Interviewer: Which surface of the target, UPF0179 protein ENL18_02965, does this antibody Fv cover?

Designer: A hydrophobic patch formed by strands and a short helix, bordered by loops rich in lysine. None of these binders has been made or assayed, so structures and outcomes alike are computed.

Interviewer: Here are the sequences, numbered sequentially along each chain.

Target: MTFVTLIGKKLAKKGNEFVYFGIAKDCRGCKLKMVCSNLKEGRRYRITNVRDKHHDCSLYEGGVVAVEIEKLPIITTISRESAEGTAVTYKEVICDNISCENYSLCHPGVKGKKYKIVEVMGDVDCPLDYDLKKVALDD

Starting design: VH: QITLKESGPTLVKPTQTLTLTCTFSGFSLDDDDVQLSWIRQPPGKALEWLASINYDDEKDNNPSLKSRLTVTKDTSKNQVVLTMTNMDPVDTATYYCARGDNENGPQLYPDIWGQGTLVTVSS VL: DIQMTQSPSSLSTSVGDRVTITCRASQDIIFVLAWYQQKPGKAPKLLIYAADILLSGVASRFSGSGSGTDFTFTISSLQPEDVATYFCQQNYDGLPTFGQGTKLEIK

Predicted starting complex, target first:
């Protein structure tokens, strides 16, 4: 599934991946807001094509370019028991250990809803001894 | 399966208020990055956007008709309602509800349309 | 208000012919343009979005091109089922506007 968005010129390379965090405060009055704000926050995207037109932007020095992107699966952790199924109602692990090497993996910032389990990617070392699997989820 | 259906009166007298309901199924306005729009087409003329409402209750009205239009939603009934005041014969058109979502790229381009309902304004 | 000017207003041609329809925007809309097909008594059907991306399930004989103010819609080889009216639509500023349409007929 192909989406089109605007991204900083230096970041616009085929094969690059990014996480969308929403629009900046300065973008709320921008005439390009509609094009820049149509992605899902917390989701990861891959650039599949770069278009050649440059556009001015107050946020990105050097401007932005249009890119074609695809939405990627959510990579996160779920319990071993949940990972034995084909779907899960995602619930973020209650953990505030920000120094954990897996902190970002356990805190993907996505909505707590039902997802399809696309892949079980292995075990995760948890300092709190939770029994976790690394998984790819899709909606 | 996603469906949209417009309902309401097909004949309205000048100066009366038009109320149209779009009833939809197969998605929820609360759960997704979804926008519902009202768009009309006078016979033989171009499409004209009227109003939109999205999942977070953000609403936009066509500025040329702003004071005449109200759009509301009832997510428990899967309905969006358009109210248009002070109808005139030039408002005779087919009225559509339409949906845009992330499935087909950015929500800039409605991809699923109702069948439309013809509203005639005549005395 | 961004005006969309579409050309030609009508076109009559033969099965197998290449069809070209243009839209011009009154200001730069970058790539925020869609093409719709509408058959009599039916709602519009989205064919192309973001100027040149085909919607899933749309035949490959349809294509779009352009950016900025000048946009082109092409049918590479006209088929009988392509008889319809075609519209462009912009939504650059969140205030969508539509071209007046091109009625396409077969001789």
């Amino acid at each position: 599934m192909t989406f089109v968005t605007l991204i900083g010129k230096k970041l616009a390379k085929k094969g690059n991946e990014f996480v969308y965090f929403g629009i900046a405060k300065d973008c709320r009055g921008c005439k390009l807001k509609m094009v820049c704000s149509n992605l899902k926050e917390g989701r990861r995207y891959r650039i599949t094509n770069v278009r050649d037109k440059h556009h001015d932007c107050s946020l990105y020095e050097g401007g932005v370019v249009a890119v074609e992107i695809e939405k990627l699966p959510i990579i996160t952790t779920i319990s071993r028991e949940s990972a034995e199924g084909t779907a899960v109602t995602y619930k973020e692990v209650i953990c505030d250990n920000i120094s954990c090497e897996n902190y970002s993996l356990c805190h993907p910032g996505v909505k707590g809803k039902k997802y399809k389990i696309v892949e079980v990617m292995g075990d995760v070392d948890c300092p709190l001894d939770y029994d976790l699997k690394k998984v790819a989820l899709d909606d | 399966q996603i469906t949209l259906k417009e309902s309401g009166p097909t004949l309205v007298k000048p100066t009366q208020t038009l109320t149209l309901t779009c009833t939809f199924s197969g998605f929820s306005l609360d759960d997704d990055d979804v926008q519902l729009s009202w768009i009309r087409q006078p016979p033989g003329k171009a499409l004209e956007w009227l109003a939109s409402i999205n999942y977070d209750d953000e609403k936009d009205n066509n500025p040329s008709l702003k004071s005449r239009l109200t759009v509301t939603k009832d997510t428990s009934k899967n309905q969006v309602v358009l109210t248009m005041t002070n109808m005139d014969p030039v408002d005779t058109a087919t009225y559509y509800c339409a949906r845009g979502d992330n499935e087909n790229g950015p929500q800039l381009y409605p991809d699923i349309w109702g069948q439309g309902t013809l509203v005639t304004v005549s005395s | 208000d961004i005006q969309m000017t579409q050309s030609p207003s009508s076109l009559s041609t033969s099965v197998g012919d290449r069809v070209t329809i243009t839209c011009r925007a009154s200001q730069d809309i970058i790539f925020v343009l869609a093409w719709y097909q509408q058959k009599p008594g039916k709602a519009p059907k989205l064919l192309i979005y973001a100027a040149d991306i085909l919607l899933s399930g749309v035949a490959s004989r349809f294509s779009g091109s352009g950016s900025g103010t000048d946009f082109t819609f092409t049918i590479s080889s006209l088929q009988p089922e392509d008889v319809a009216t075609y519209f462009c639509q912009q939504n650059y500023d969140g205030l969508p506007t539509f071209g007046q349409g091109t009625k396409l007929e077969i001789k």

How do they meet?

Designer: Light-chain Phe31 and Ala50 sit against target Val4, and light-chain Asp52 forms a salt bridge with target Arg51. Heavy-chain Leu108 rests on target Met34, and heavy-chain Asp33 on target Lys40.

Interviewer: Would light-chain F31D+I53F bind better or worse than the start?

Designer: Far worse, by prediction. Light-chain Phe31, in CDR-L1, covers target Val4, Leu6, Val35 and Ala66, while light-chain Ile53, in CDR-L2, lies against target Thr2 and Glu68. The mutant cannot be placed reliably. Burying a carboxylate among hydrophobic side chains is a plausible cost, but the bulkier phenylalanine at position 53 may contribute too.

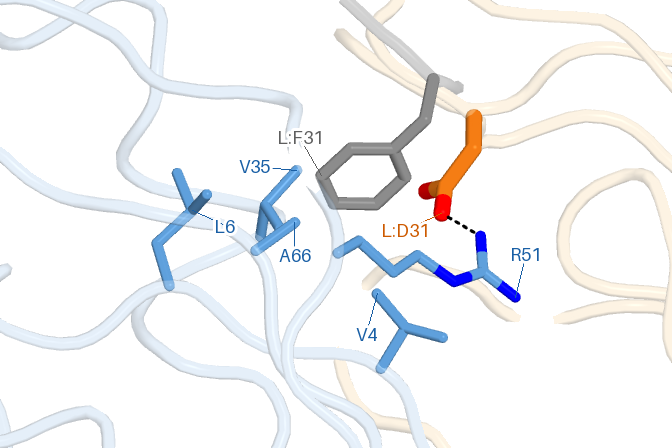
Light-chain F31D, with the old side chain gray, the new one orange, and target Val4, Leu6, Val35, Arg51 and Ala66 blue. Each close-up shows one of several predicted models, with close polar atoms joined by dashes; the text counts only contacts that most of the models share.

Interviewer: Does light-chain A50D hold the target more tightly?

Designer: Seemingly not; its predicted grip loosens sharply. This CDR-L2 alanine touches target Val4, and its backbone hydrogen-bonds to target Arg51. With aspartate, no dependable binding arrangement emerges. I infer that a charge is poorly tolerated beside that valine, even with an arginine nearby.

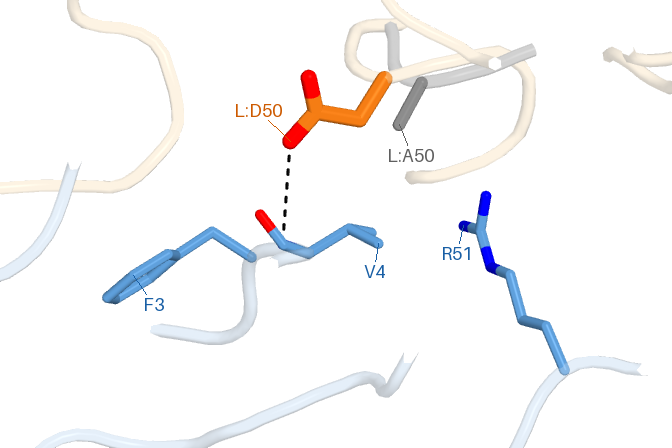
Light-chain A50D beside target Phe3, Val4 and Arg51.

Interviewer: Is light-chain I30P an improvement or a regression?

Designer: A regression in modelled binding. Isoleucine and proline at this CDR-L1 position both lean on target His55, so the contacts don't explain it. Proline restricts the backbone and lacks an amide hydrogen, which might disturb the loop.

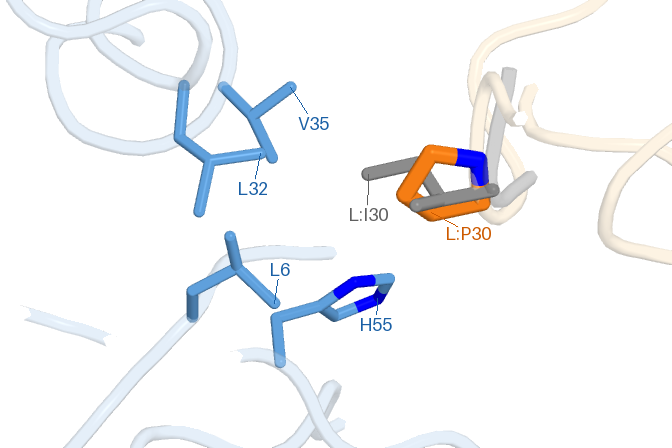
Light-chain I30P with target Leu6, Leu32, Val35 and His55.

Interviewer: Would heavy-chain P106S bind better or worse?

Designer: Neither; it is predicted to be about the same. This CDR-H3 position makes no consistent target contact with either side chain. Heavy-chain Asp32 gains a salt bridge to target Lys111 without evident benefit, so the start remains the incumbent, the best design so far.

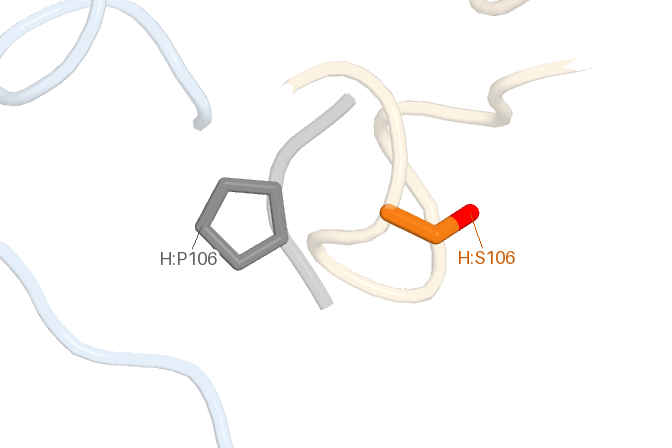
Heavy-chain P106S, with the old binder laid onto the new pose and no target residue near enough to draw.

Interviewer: Does light-chain Y92V hold on more tightly?

Designer: Seemingly yes, in the prediction, and it becomes the incumbent. The CDR-L3 tyrosine lies against target Lys31 and Leu32, whereas valine only grazes those residues and target Met34 and Val35. Lighter contact doesn't itself explain a gain. Perhaps the smaller side chain lets neighbouring loops settle more comfortably.

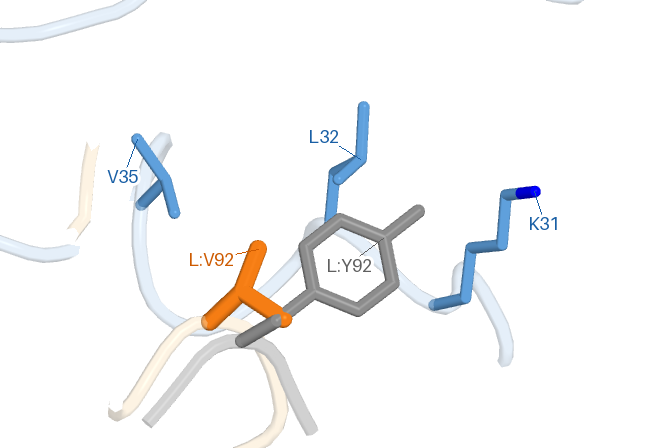
Light-chain Y92V near target Lys31, Leu32 and Val35.

Interviewer: Would the light-chain A50W design bind the target better or worse than the incumbent?

Designer: Worse, as computed. Tryptophan keeps the contact with target Val4 and the backbone bond to target Arg51, and also reaches target Val35. But the binder shifts: heavy-chain Leu108 leaves target Met34, and light-chain Ile30 leaves target Val35. In this setting, accommodating the large ring appears to cost packing elsewhere.

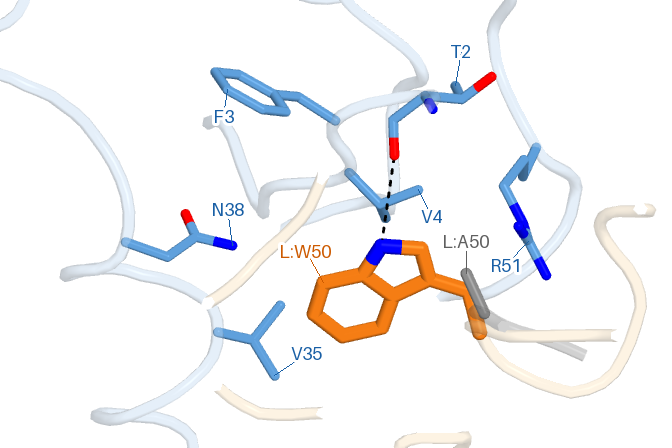
Light-chain A50W among target Thr2, Phe3, Val4, Val35, Asn38 and Arg51.

Interviewer: Is heavy-chain G100S an improvement or a regression?

Designer: Neither; its predicted binding is on par, and the incumbent stays. Neither glycine nor serine at this CDR-H3 position steadily engages the target. Light-chain Phe31 picks up target Leu6 while heavy-chain Leu108 loses target Met34, changes that may offset each other.

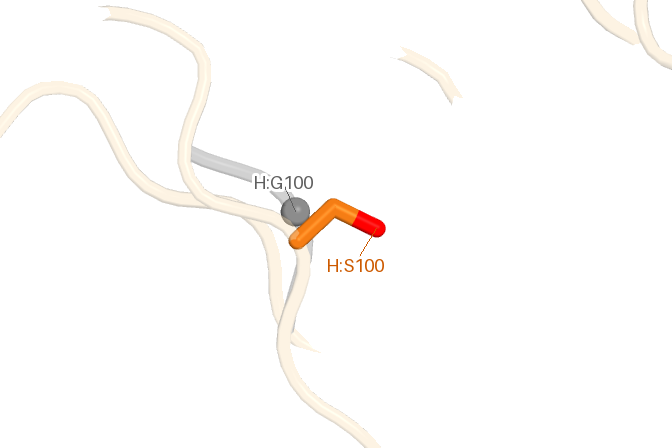
Heavy-chain G100S, with no target residue close enough to draw.

Interviewer: Would heavy-chain D31E + light-chain A50R bind better or worse?

Designer: Far worse, the prediction says, with no trustworthy placement on the target. Heavy-chain Asp31, in CDR-H1, only brushes target Lys111, and glutamate preserves its charge. Arginine seems the likelier problem, bringing a long, positive side chain beside target Val4 and Arg51, but the pair doesn't isolate it.

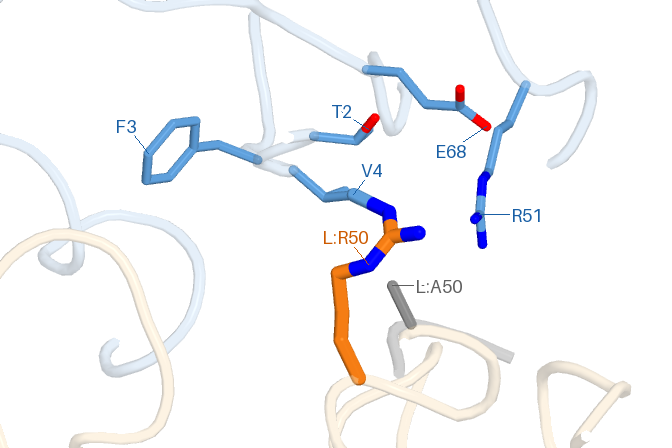
Light-chain A50R with target Thr2, Phe3, Val4, Arg51 and Glu68.

Interviewer: Does heavy-chain D32S + light-chain F31M hold on more tightly?

Designer: Seemingly not; the modelled grip is much looser. Methionine keeps target Ala66 and meets target Arg51, but gives up the phenylalanine's contacts with target Val4 and Val35. The serine, in CDR-H1, loses the aspartate's faint touch on target Lys111. A flexible chain may cover the patch less well than a flat ring, though either mutation could matter.

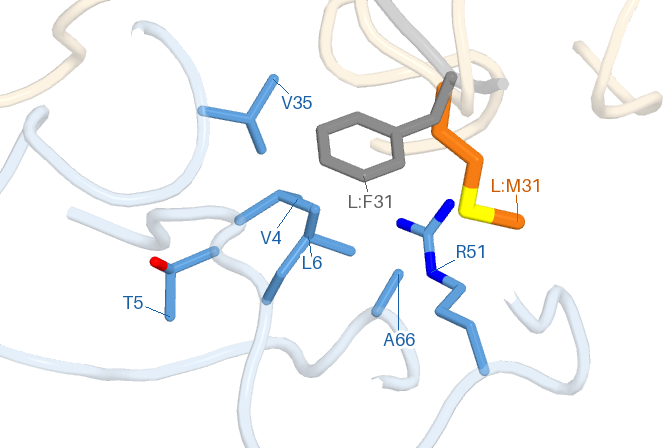
Light-chain F31M facing target Val4, Leu6, Val35, Arg51 and Ala66.

Interviewer: Is heavy-chain N104R + light-chain A50V an improvement or a regression?

Designer: A predicted regression. Heavy-chain Asn104, in CDR-H3, hydrogen-bonds to target Lys71; arginine, an unlikely partner for lysine, merely skims target Met1. Valine preserves the alanine's contacts with target Val4 and Arg51. Heavy-chain Glu103 gains a salt bridge to target Lys40, but heavy-chain Leu108 loses target Met34. The losses may outweigh the gain, and neither mutation can be singled out.

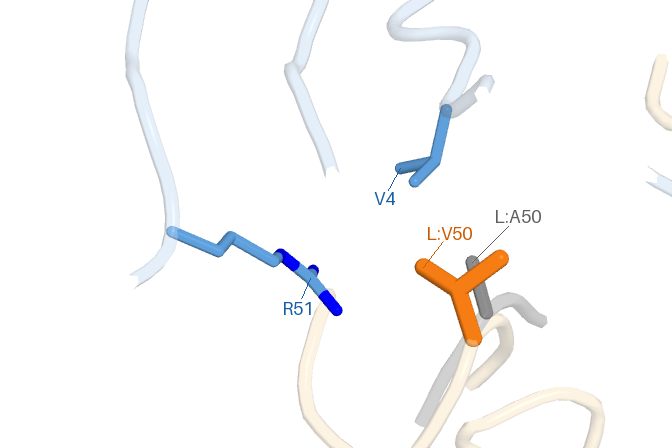
Light-chain A50V next to target Val4 and Arg51.

Interviewer: Would heavy-chain N104D + light-chain I53T bind better or worse?

Designer: It is expected to bind far worse. Despite its negative charge, aspartate loses the bond to target Lys71 and only grazes target Met1. Threonine keeps the isoleucine's contact with target Thr2 and adds a hydrogen bond to target Arg51. Light-chain Phe31 gains target Leu6, while heavy-chain Leu108 again leaves target Met34. The added contacts apparently fail to compensate.

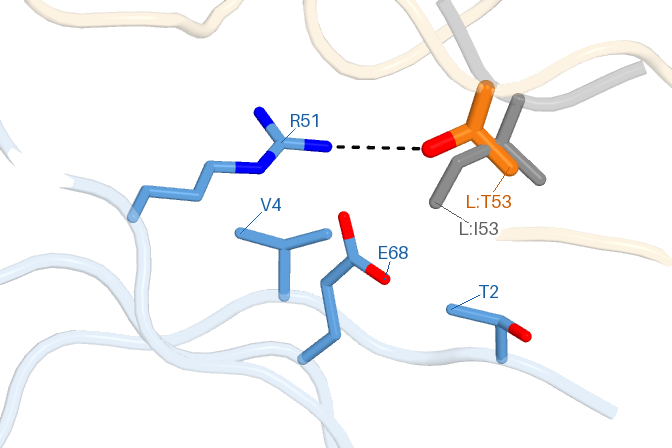
Light-chain I53T with target Thr2, Val4, Arg51 and Glu68.

Interviewer: Does light-chain I30N grip more tightly?

Designer: Seemingly not; its computed hold weakens greatly. In the incumbent, light-chain Ile30 nestles against target Leu6, Val35 and His55. Asparagine keeps only the histidine, adding a hydrogen bond to it. Heavy-chain Glu103 gains a salt bridge to target Lys40 and light-chain Phe31 reaches target Leu6, yet the isoleucine's hydrophobic shape seems to be worth more.

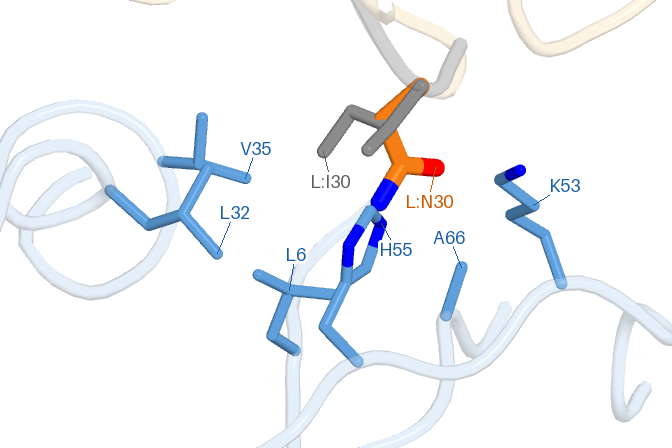
Light-chain I30N among target Leu6, Leu32, Val35, Lys53, His55 and Ala66.

Interviewer: Is heavy-chain G100S + light-chain A50W an improvement or a regression?

Designer: An improvement in predicted binding, so both join light-chain Y92V in the incumbent. Tryptophan again spans target Val4 and Val35 and keeps the backbone bond to target Arg51. Light-chain Ile30 still loses target Val35, but now heavy-chain Leu108 stays on target Met34. Heavy-chain Gln107 gains a hydrogen bond to the backbone of target Val4, and light-chain Ile53 gains contact with target Glu68.

Alone, the serine is neutral and the tryptophan unfavorable, so the benefit belongs to the combination. Serine still makes no stable target contact; it may shape CDR-H3 so that both chains can engage around the larger ring.

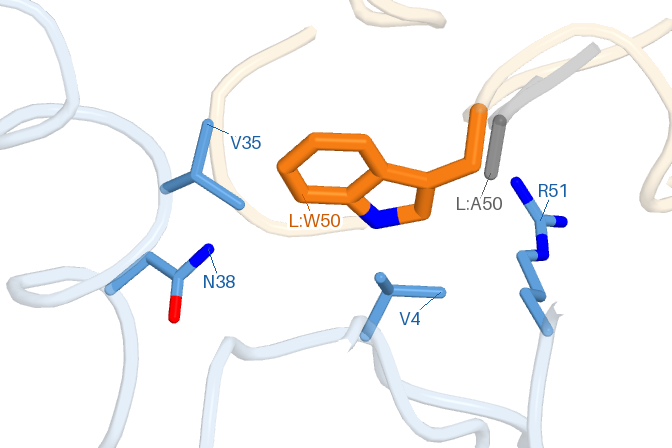
Light-chain A50W with target Val4, Val35, Asn38 and Arg51.

Interviewer: Would heavy-chain E58G+Q107K bind better or worse than this incumbent?

Designer: Far worse, as modelled. Heavy-chain Gln107, in CDR-H3, rests on target Phe3 and hydrogen-bonds to the backbones of target Val4 and Asn38, plus that asparagine's side chain. Lysine keeps none of this. Heavy-chain Asn102 also leaves target Asn38, and heavy-chain Glu103 leaves target Lys40 and Arg43, though salt bridges form elsewhere. Heavy-chain position 58, in CDR-H2, has no regular target contact either way, but glycine could act indirectly.

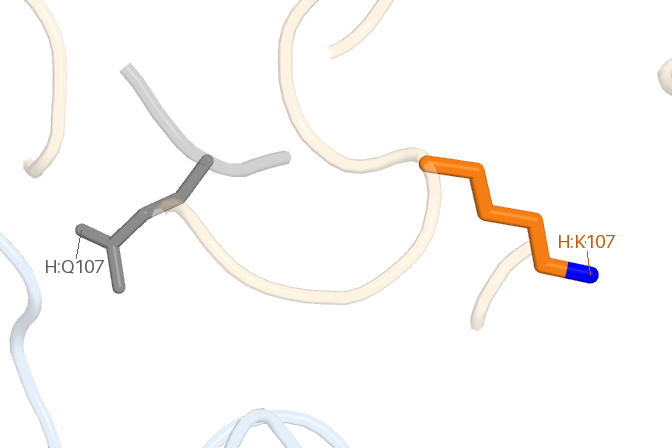
Heavy-chain Q107K, with the old binder laid onto the new pose and no target residue within drawing range.

Interviewer: Does heavy-chain Q107R + light-chain L55A hold on more tightly?

Designer: Seemingly not; the predicted grip slackens greatly. Arginine also forfeits the glutamine's contacts, with the same losses at heavy-chain Asn102 and Glu103. Light-chain position 55, in CDR-L2, has no lasting target contact before or after. Both designs suggest that glutamine's neutral amide, which donates and accepts hydrogen bonds, fits where a longer cation cannot, although each carries a second mutation.

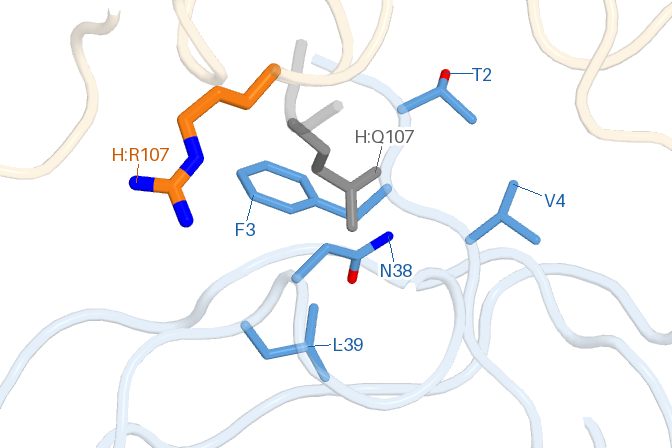
Heavy-chain Q107R near target Thr2, Phe3, Val4, Asn38 and Leu39.

Interviewer: Is light-chain D93I an improvement or a regression?

Designer: A large regression in computed binding. The CDR-L3 aspartate scarcely reaches target Met34, while isoleucine settles against target Lys31 and the binder shifts. Heavy-chain Glu103 trades its salt bridges to target Arg43 and Lys111, and its backbone bond to target Lys71, for packing and a salt bridge with that same Lys71. A peripheral change thus seems able to unsettle the other chain's polar network.

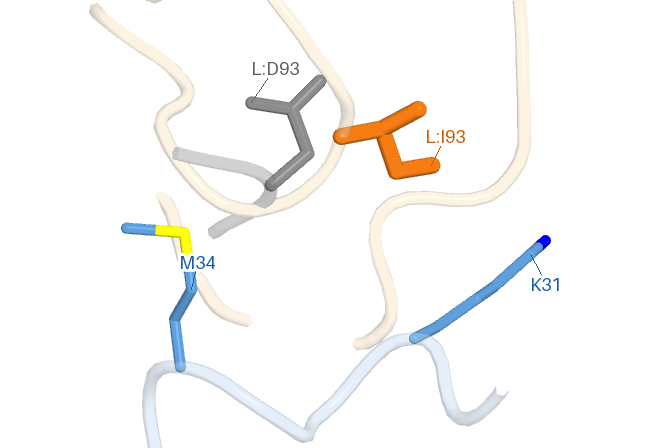
Light-chain D93I beside target Lys31 and Met34.

Interviewer: Which design comes out best overall?

Designer: The one carrying heavy-chain G100S and light-chain A50W+Y92V. It is predicted to bind far better than the start, with moderate confidence in the modelled interface.

Its sequence is: VH: QITLKESGPTLVKPTQTLTLTCTFSGFSLDDDDVQLSWIRQPPGKALEWLASINYDDEKDNNPSLKSRLTVTKDTSKNQVVLTMTNMDPVDTATYYCARSDNENGPQLYPDIWGQGTLVTVSS VL: DIQMTQSPSSLSTSVGDRVTITCRASQDIIFVLAWYQQKPGKAPKLLIYWADILLSGVASRFSGSGSGTDFTFTISSLQPEDVATYFCQQNVDGLPTFGQGTKLEIK

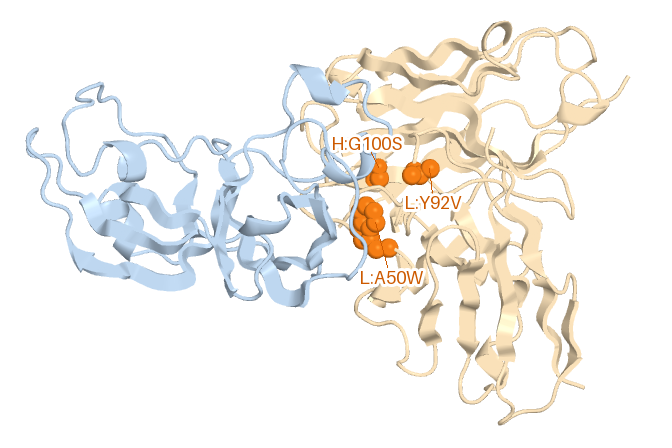
The whole final complex, with the target pale blue, the binder pale orange, and side chains that differ from the start as orange spheres.

Interviewer: What does this target want from a binder?

Designer: The predictions favor hydrophobic cover from the light chain: Phe31 over target Val4, Val35 and Ala66, flanked by light-chain Ile30 and Ile53, with light-chain Asp52 pairing with target Arg51. They prefer valine to tyrosine at light-chain position 92, and tryptophan at light-chain position 50 only alongside heavy-chain Ser100.

On the heavy chain, they favor Leu108 against target Met34 and neutral amides at Asn104 and Gln107 for hydrogen bonding. Its acidic Asp31, Asp32, Asp33 and Glu103 meet the basic rim of target Lys40, Arg43 and Lys111.

They disfavor charge at light-chain position 50, asparagine or proline replacing light-chain Ile30, and isoleucine replacing light-chain Asp93. Paired mutations also argue against replacing light-chain Phe31 or putting charges at heavy-chain positions 104 and 107. An extra hydrogen bond or salt bridge is not expected to help if it costs the contacts already there.